A protein face made of helices beside a stretch of strand poses a mixed chemical problem. Its charged side chains, hydrophobic patches and exposed backbone lie close together, and a binder has to make up for the water it displaces from any polar group it covers. Here that face belongs to an Arm DNA-binding domain-containing protein from Pseudomonadota, and the binder is a nanobody. All structures and binding effects described here are computed, not measured.

Target sequence: MQCARPHRKNRRISISDAQGLYLLVKPNGTKLWRLKYRFGGKETALSFGAYPEVSLINARRARESAREELRNGQDPSLTRQQKRAEAVRTSI

Starting nanobody: QVQLQESGGGLVQAGGSLRLSCAASGRTFSLGLVGWFRQAPGKEREFVAAILRRNGVAYDADSVKGRFAISRDNAKNTVYLQMNSLKPEDTAVYYCAASLRSYLTVLPEEFDYWGQGTQVTVSS

Predicted structure:
Amino acid sequence: MQCARPHRKNRRISISDAQGLYLLVKPNGTKLWRLKYRFGGKETALSFGAYPEVSLINARRARESAREELRNGQDPSLTRQQKRAEAVRTSI
Amino acid sequence: QVQLQESGGGLVQAGGSLRLSCAASGRTFSLGLVGWFRQAPGKEREFVAAILRRNGVAYDADSVKGRFAISRDNAKNTVYLQMNSLKPEDTAVYYCAASLRSYLTVLPEEFDYWGQGTQVTVSS
């Protein structure tokens, strides 16, 4: 994966790593580690933190923590209690 | 419905060690990630370390890597931050924080519960 900066800063550029991890460069110059994934036919993204505060190695570790949830059939964007409580409450 | 209480802060000389504790109470089964942030005067909160409650996988900021170690004791609903080789730059209020989601993140807005903080002061 490359973290090279573009000469133009408007609009995003995508510097892809593996398995949905990418570095999003926002128009204001903020560089954010994101994980894009699909769950139940819906595409969602998580944010782990900004580069360089989060290194590539640590962004990959964050990716793996979220993908472990996916491998267990869980949507990492939802809380554990939210899944349980919403299922119980919405049956009203 | 979760309270977080930090303890173990204080004054220590450079090169010394402290162990911070974060005790969680209330509906603690809902917590997925517990971690530490710190804030020095005039600066924004800075991520320090976090640990997943399900499996103990941890992540620490590069600024503290090799010096600080986060650990958990799920039976006591407590997370620890062992701080070794302390430097004056580590002086800050340290906050315990917890997220209801079970993936590693360093973004403060992803943490749902916060302790009141404990002061760590490292003198030279």
């Amino acid at each position: 994966m490359q973290c090279a900066r573009p000469h133009r800063k408007n609009r995003r550029i995508s510097i892809s790593d593996a398995q949905g991890l990418y570095l999003l460069v926002k128009p204001n110059g903020t560089k954010l580690w994101r994980l894009k994934y699909r769950f139940g036919g819906k595409e969602t993204a998580l944010s782990f933190g900004a580069y360089p505060e989060v290194s590539l190695i640590n962004a990959r570790r964050a990716r793996e923590s979220a993908r472990e949830e996916l491998r267990n059939g869980q949507d990492p964007s939802l809380t554990r209690q939210q899944k349980r409580a919403e299922a119980v409450r919405t049956s009203i | 419905q979760v309270q977080l209480q930090e303890s173990g802060g204080g004054l220590v000389q450079a090169g010394g060690s402290l162990r911070l504790s974060c005790a969680a109470s209330g509906r603690t089964f809902s917590l997925g990630l517990v971690g530490w942030f710190r804030q020095a005067p005039g600066k924004e909160r800075e991520f320090v370390a976090a640990i997943l409650r399900r499996n103990g996988v941890a992540y620490d900021a590069d600024s503290v890597k090799g010096r600080f170690a986060i650990s958990r004791d799920n039976a006591k609903n407590t997370v620890y931050l062992q701080m070794n080789s302390l430097k004056p730059e580590d002086t800050a209020v340290y906050y315990c924080a917890a997220s209801l989601r079970s993936y590693l993140t360093v973004l403060p807005e992803e943490f749902d519960y916060w302790g009141q903080g404990t002061q760590v002061t490292v003198s030279s």

Residues are numbered sequentially along each chain, not by an antibody scheme. Each round makes one substitution in the nanobody's binding loops (CDR1 to CDR3) and compares it with the baseline, the best design so far.

## Round 1: Val57Thr

Val57 in the binder's CDR2 only grazes the target's Arg61. What happens when threonine replaces one of its methyl groups with a hydroxyl?

Result: Predicted affinity falls sharply, and the nanobody can no longer be placed reliably on the target. So faint a contact does not explain so large a loss. Valine stays.

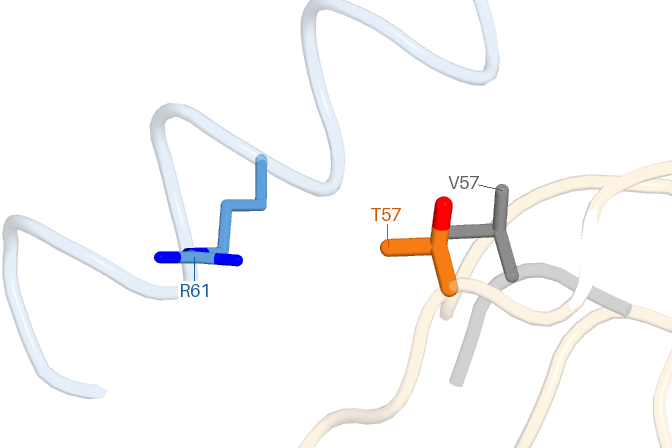
Val57Thr beside Arg61, with the old side chain in gray, the new one in orange and the target in blue. In every panel, a dashed line is a polar contact in that particular model; only those that persist from model to model count as bonds in the text.

## Round 2: Thr105Val

In CDR3, Thr105 hydrogen-bonds to the backbone of target residues Ser47 and Phe48, and also rests against Phe48. How does valine, similar in shape but nonpolar, compare?

Result: The variant is predicted to bind much worse, with no dependable binding geometry. The likely cause is the missing hydroxyl, since a methyl cannot hydrogen-bond to the strand.

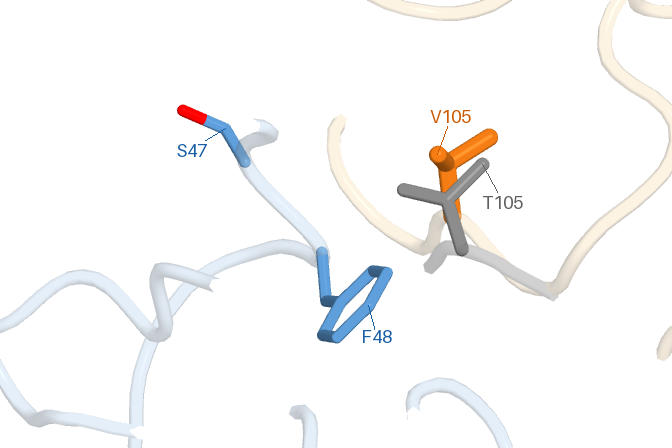
Thr105Val with the target's Ser47 and Phe48.

## Round 3: Tyr103Phe

Tyr103 in CDR3 lies against a hydrophobic patch formed by the target's Leu46, Phe48, Ala66 and Pro76. What comes of keeping the ring and removing its hydroxyl?

Result: The design ranks far lower, and its position on the target becomes uncertain. The hydroxyl seems to matter, although tyrosine's packing contacts do not show why.

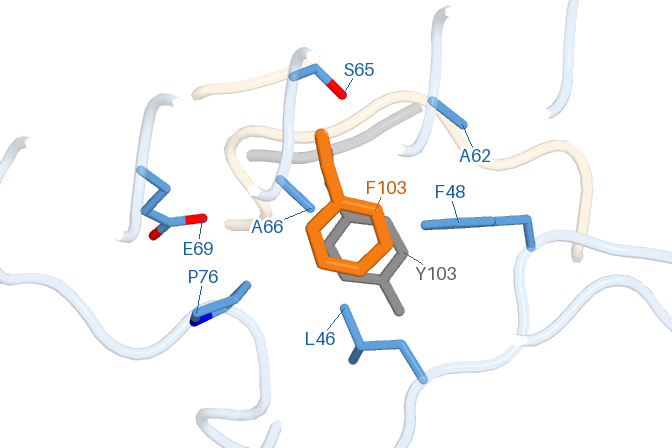
Tyr103Phe among target residues including Leu46, Phe48, Ala66 and Pro76.

## Round 4: Arg54Tyr

Arg54 in CDR2 forms salt bridges with Glu68 and Glu69 on a target helix, leans on Glu69 and hydrogen-bonds to the backbone of Ser65. How does tyrosine fare here?

Result: Predicted affinity drops steeply, and no clear complex emerges. A neutral, rigid ring probably cannot replace a flexible positive side chain beside these glutamates.

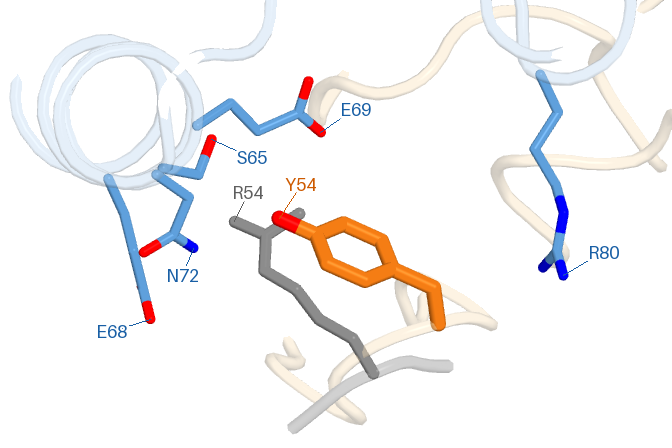
Arg54Tyr near the target's Ser65, Glu68 and Glu69.

## Round 5: Tyr103Thr

The binder's Tyr103 spans the target patch from Leu46 and Phe48 to Ala66 and Pro76. What about threonine, which carries a hydroxyl on a much smaller frame?

Result: This variant ranks far below the baseline and has no trustworthy placement. Threonine is presumably too short to cover the patch or put its hydroxyl where tyrosine does.

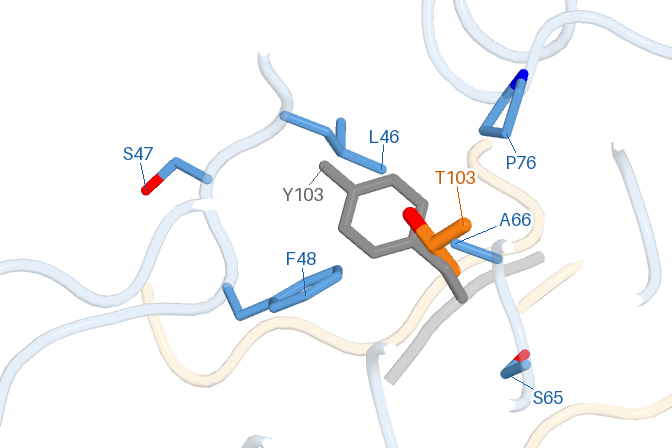
Tyr103Thr with the target's Leu46, Phe48, Ala66 and Pro76.

## Round 6: Leu107Tyr

Leu107 in CDR3 lies along the target strand at Ser47, Phe48 and Gly49. Does a larger, aromatic side chain suit that surface?

Result: The nanobody is predicted to bind far worse, and its new contacts cannot be assigned. Tyrosine may be too long and stiff for a spot so close to the strand.

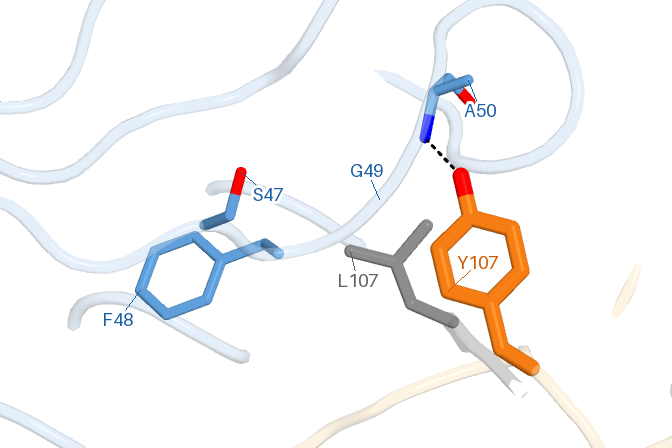
Leu107Tyr beside target residues Ser47 through Ala50.

## Round 7: Arg54Asn

The binder's Arg54 reaches the target's Glu68, Glu69 and Ser65 backbone. What happens with asparagine, which can donate hydrogen bonds but is shorter and uncharged?

Result: Predicted affinity falls, though less than with tyrosine. Asn54 only brushes Glu69, and the neighboring binder residue Asn55 loses its hydrogen bond to Glu68. Reduced reach and lost charge are the likely causes.

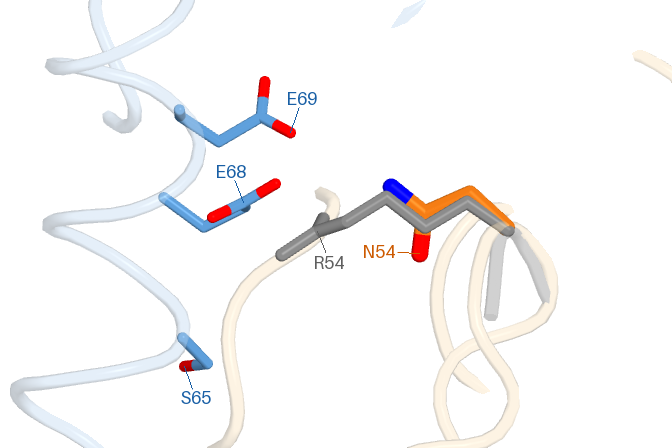
Arg54Asn with the target's Ser65, Glu68 and Glu69.

## Round 8: Thr105Ile

The binder's Thr105 both touches target Phe48 and bonds to the backbone there and at Ser47. How does isoleucine, with more hydrophobic surface and no hydroxyl, change the balance?

Result: It ranks much lower, leaving the bound arrangement unresolved. As with valine, nonpolar surface appears to be a poor exchange for hydrogen bonding to the strand.

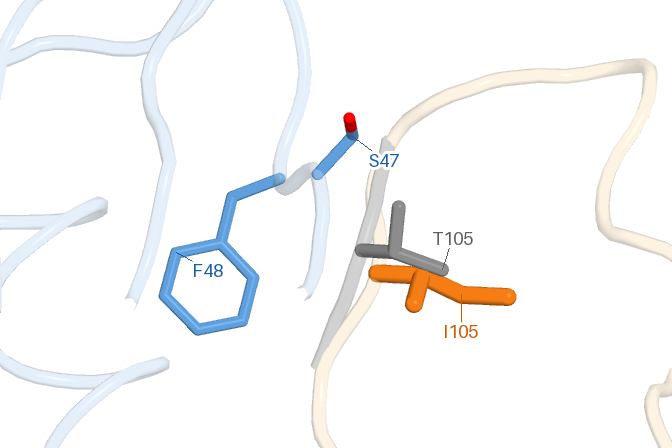
Thr105Ile next to the target's Ser47 and Phe48.

## Round 9: Tyr103Met

Methionine is hydrophobic and flexible enough to adapt to many surfaces. Can it take over from the binder's Tyr103 against target Leu46, Phe48, Ala66 and Pro76?

Result: Predicted affinity falls a long way, with no convincing fit to the target. A thin chain probably cannot reproduce a broad ring with a polar tip.

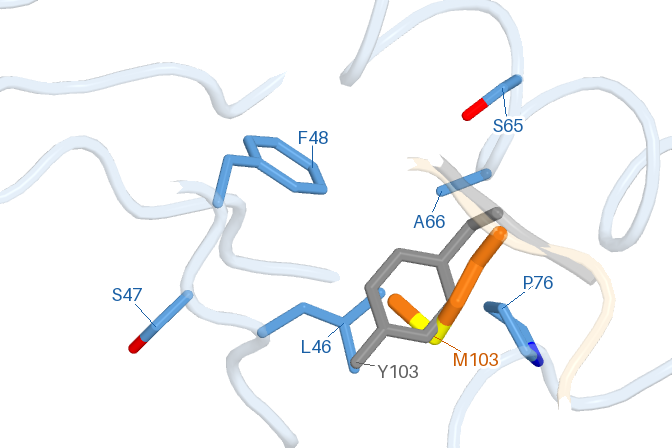
Tyr103Met laid onto the baseline's pose, near the target's Leu46, Phe48 and Pro76.

## Round 10: Arg54Gly

Glycine removes the side chain with which binder Arg54 engages target Ser65, Glu68 and Glu69, and it frees the backbone. What is the net effect?

Result: The design is predicted to bind much worse. Gly54 makes no lasting contact with the target, and a looser loop may add to the cost of losing the salt bridges.

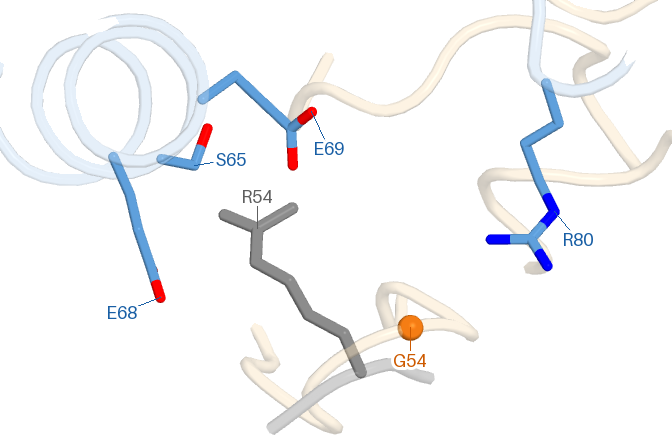
Arg54Gly with the target's Ser65, Glu68, Glu69 and Arg80.

## Round 11: Tyr103Ile

Isoleucine is a compact, branched hydrophobic residue. How does it compare with the binder's Tyr103 on the target's Leu46, Phe48, Ala66 and Pro76?

Result: The variant ranks far lower and cannot be positioned with confidence. With phenylalanine, threonine and methionine also losing heavily, this position appears to need the ring and hydroxyl together.

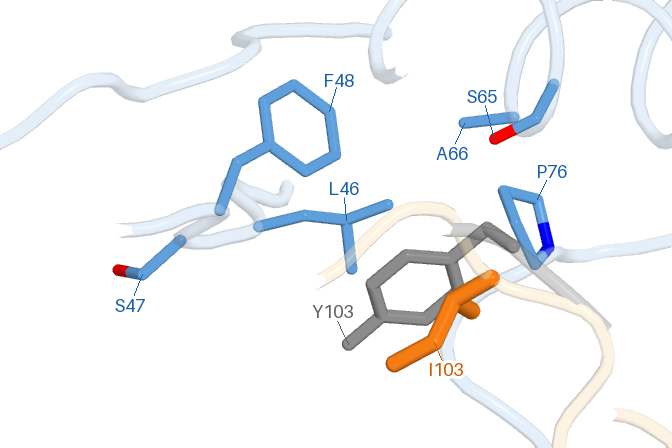
Tyr103Ile overlaid on the baseline's pose, beside the target's Leu46, Phe48 and Pro76.

## Round 12: Leu31Tyr

Leu31 in CDR1 makes only glancing contact with the target's Arg80. What does a longer side chain with a ring and a hydroxyl do here?

Result: Predicted affinity drops heavily, and the binding mode is unclear. The contacts offer no explanation, and the starting nanobody remains the baseline.

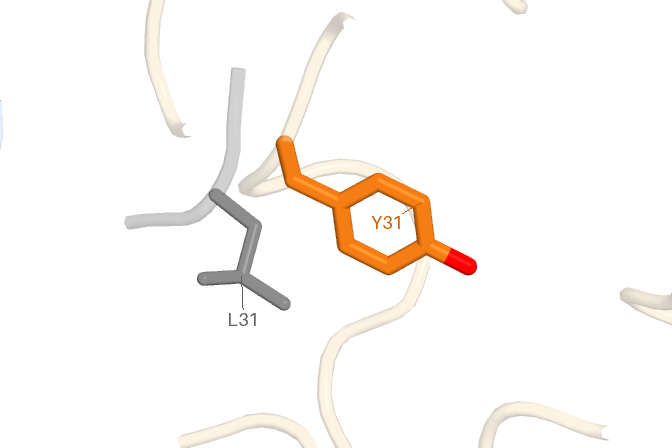
Leu31Tyr, with no target residue close enough to be drawn.

## Round 13: Tyr59Phe

Tyr59 in CDR2 rests against Asn58 on a target helix. What follows when this ring loses its hydroxyl?

Result: Predicted affinity rises, and Tyr59Phe joins the baseline. Phe59 still meets Asn58, while the binder's Arg54 gives up its packing against Glu69. The hydroxyl has no evident hydrogen-bond partner on the target, so removing it may make the ring easier to bury.

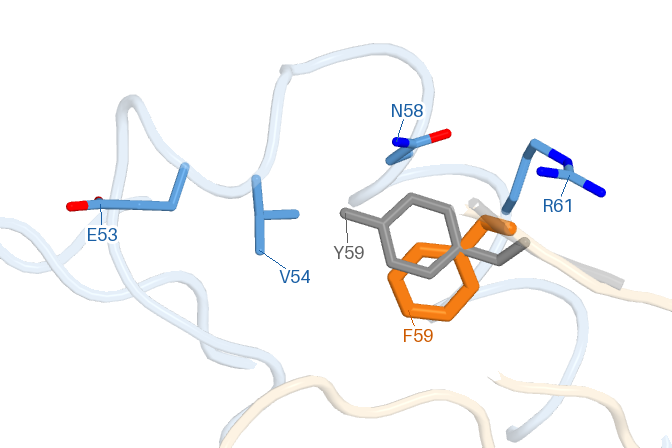
Tyr59Phe with the target's Glu53, Val54, Asn58 and Arg61.

## Round 14: Thr105Glu

The binder's Thr105 hydrogen-bonds to the target backbone at Ser47 and Phe48. Can glutamate, also polar but longer and negatively charged, fill that role?

Result: The design ranks far below the new baseline, with no well-defined complex. Glutamate cannot donate a hydrogen bond to a backbone carbonyl, and burying its charge beside Phe48 is probably costly.

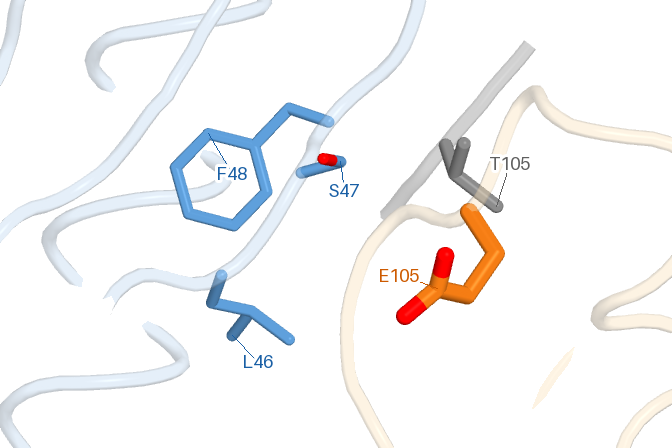
Thr105Glu by the target's Leu46, Ser47 and Phe48.

## Round 15: Ala58Ile

Ala58 in CDR2 uses its backbone to hydrogen-bond with the target's Arg61. What does a bulkier side chain change?

Result: The variant is predicted to bind worse, so alanine stays. Ile58 keeps the backbone bond and adds no contact, while the binder's Thr105 loses its bond to the Ser47 backbone. The bulk may shift how the loops sit.

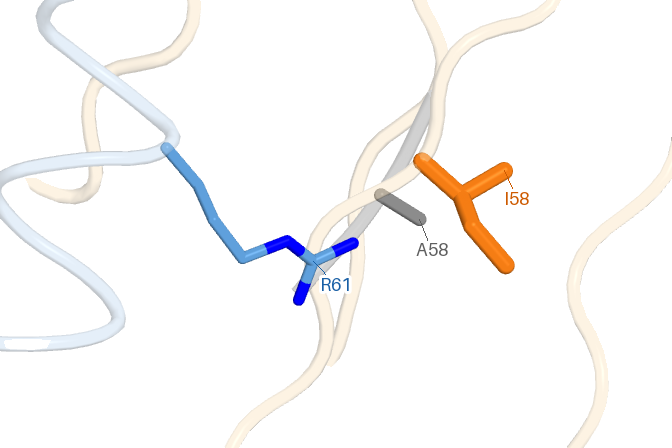
Ala58Ile alongside the target's Arg61.

## Round 16: Val106Thr

Val106 in CDR3 pairs backbone to backbone with target Phe48 and nestles against target Val54. How does threonine, alike in shape but more polar, perform?

Result: It ranks higher and is carried forward with Tyr59Phe. Thr106 keeps valine's contacts. Elsewhere, binder Tyr103 loses contact with Ala66, Leu107 with Phe48, and Leu104 loses its backbone hydrogen bond to Ser65. These changes do not explain the gain, though threonine's branched shape plausibly preserves the strand pairing.

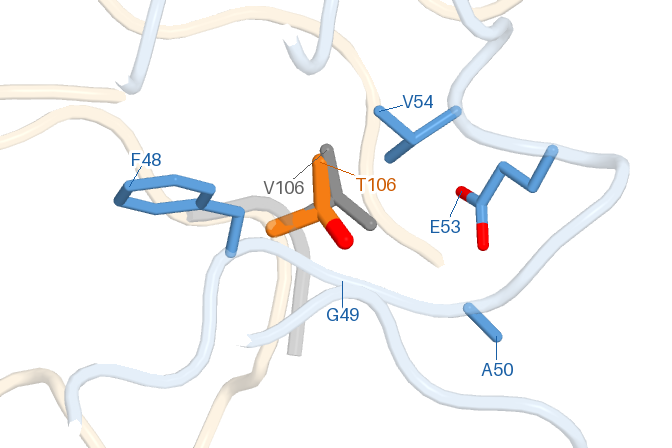
Val106Thr among target residues including Phe48, Gly49 and Val54.

## Round 17: Thr105Trp

In the updated baseline, binder Thr105 bonds to the target's Ser47 backbone and sits against Phe48. What happens with tryptophan's large ring system there?

Result: Predicted affinity falls sharply, and no reliable docking remains. Like the other replacements here, tryptophan lacks the hydroxyl, and it probably crowds the strand as well.

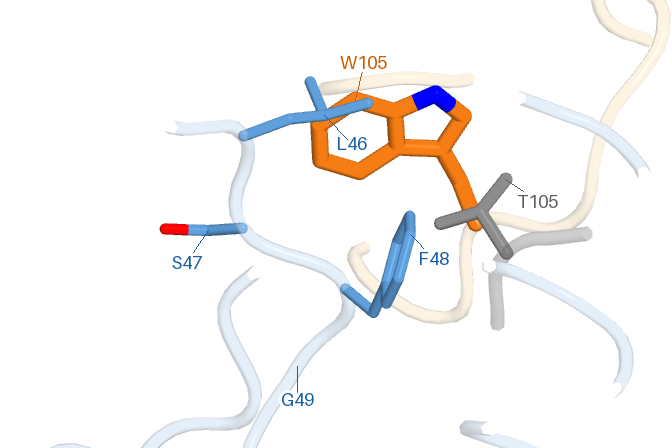
Thr105Trp beside target residues Leu46 through Gly49.

## Round 18: Glu109Met

Glu109 in CDR3 has no persistent contact with the target. What is the effect of exchanging its charge for nonpolar methionine?

Result: The nanobody is predicted to bind far worse, with its placement in doubt. Target contacts cannot account for this, but the glutamate may help maintain the shape of CDR3.

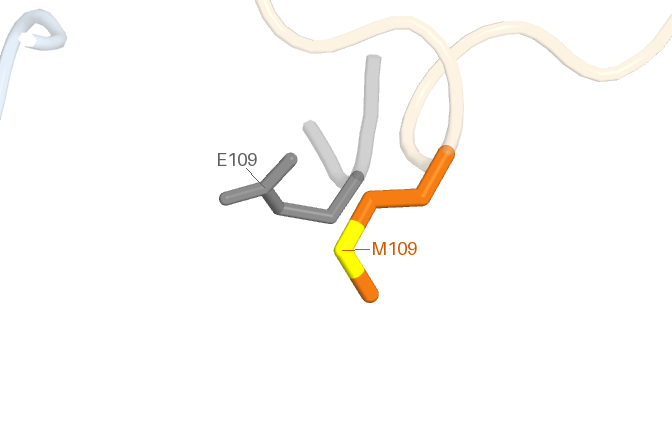
Glu109Met, with no target residue near enough to appear.

## Round 19: Leu104Thr

Leu104 in CDR3 presses against Ala62 on a target helix. How does the shorter, more polar threonine compare?

Result: It ranks much lower and yields no credible bound structure, so leucine stays. Its longer hydrocarbon side chain is probably needed to reach and cover the small alanine.

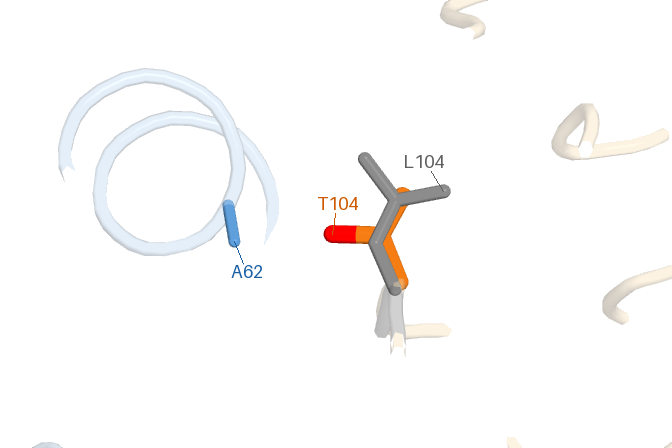
Leu104Thr with the target's Ala62.

## What this target wants

The best design carries Tyr59Phe and Val106Thr. It is predicted to bind better than the starting nanobody, with moderate confidence in the modelled interface.

Final nanobody: QVQLQESGGGLVQAGGSLRLSCAASGRTFSLGLVGWFRQAPGKEREFVAAILRRNGVAFDADSVKGRFAISRDNAKNTVYLQMNSLKPEDTAVYYCAASLRSYLTTLPEEFDYWGQGTQVTVSS

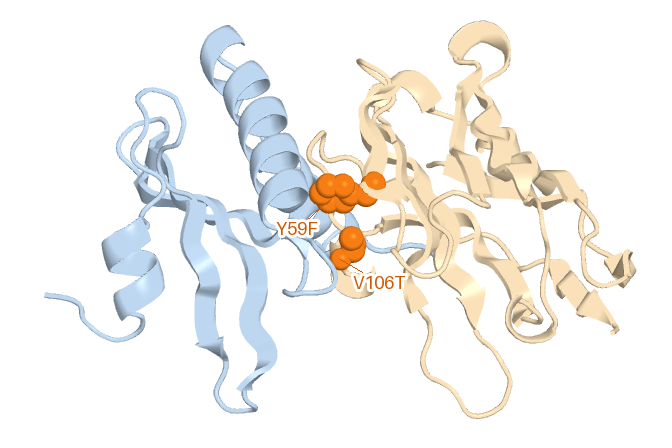
The whole final complex, with the target in pale blue, the binder in pale orange and the side chains of Phe59 and Thr106 as orange spheres.

The predictions favor an interface built around binder positions 103 to 107. They call for tyrosine at 103 over the target's Leu46, Phe48 and Pro76, and leucine at 104 against Ala62. Along the target strand, they favor threonine at 105 to bond with the Ser47 backbone, threonine over valine at 106 where the main chain pairs with Phe48, and leucine over tyrosine at 107 beside Leu32, Ser47 and Gly49. The binder's Leu100 and Arg101 also touch target Thr79, but remain untested.

In CDR2, the preference is for a long, positive arginine at 54 facing the target's Glu68 and Glu69, a small alanine at 58 whose backbone meets Arg61, and phenylalanine at 59 against Asn58 and Ala62.

The predictions argue against removing the charge at binder position 54, replacing Tyr103 or Thr105 even with close relatives, or adding bulk at 58 and 107. They also favor keeping the binder's Leu31, Val57 and Glu109, since having little contact with the target does not make a residue safe to change.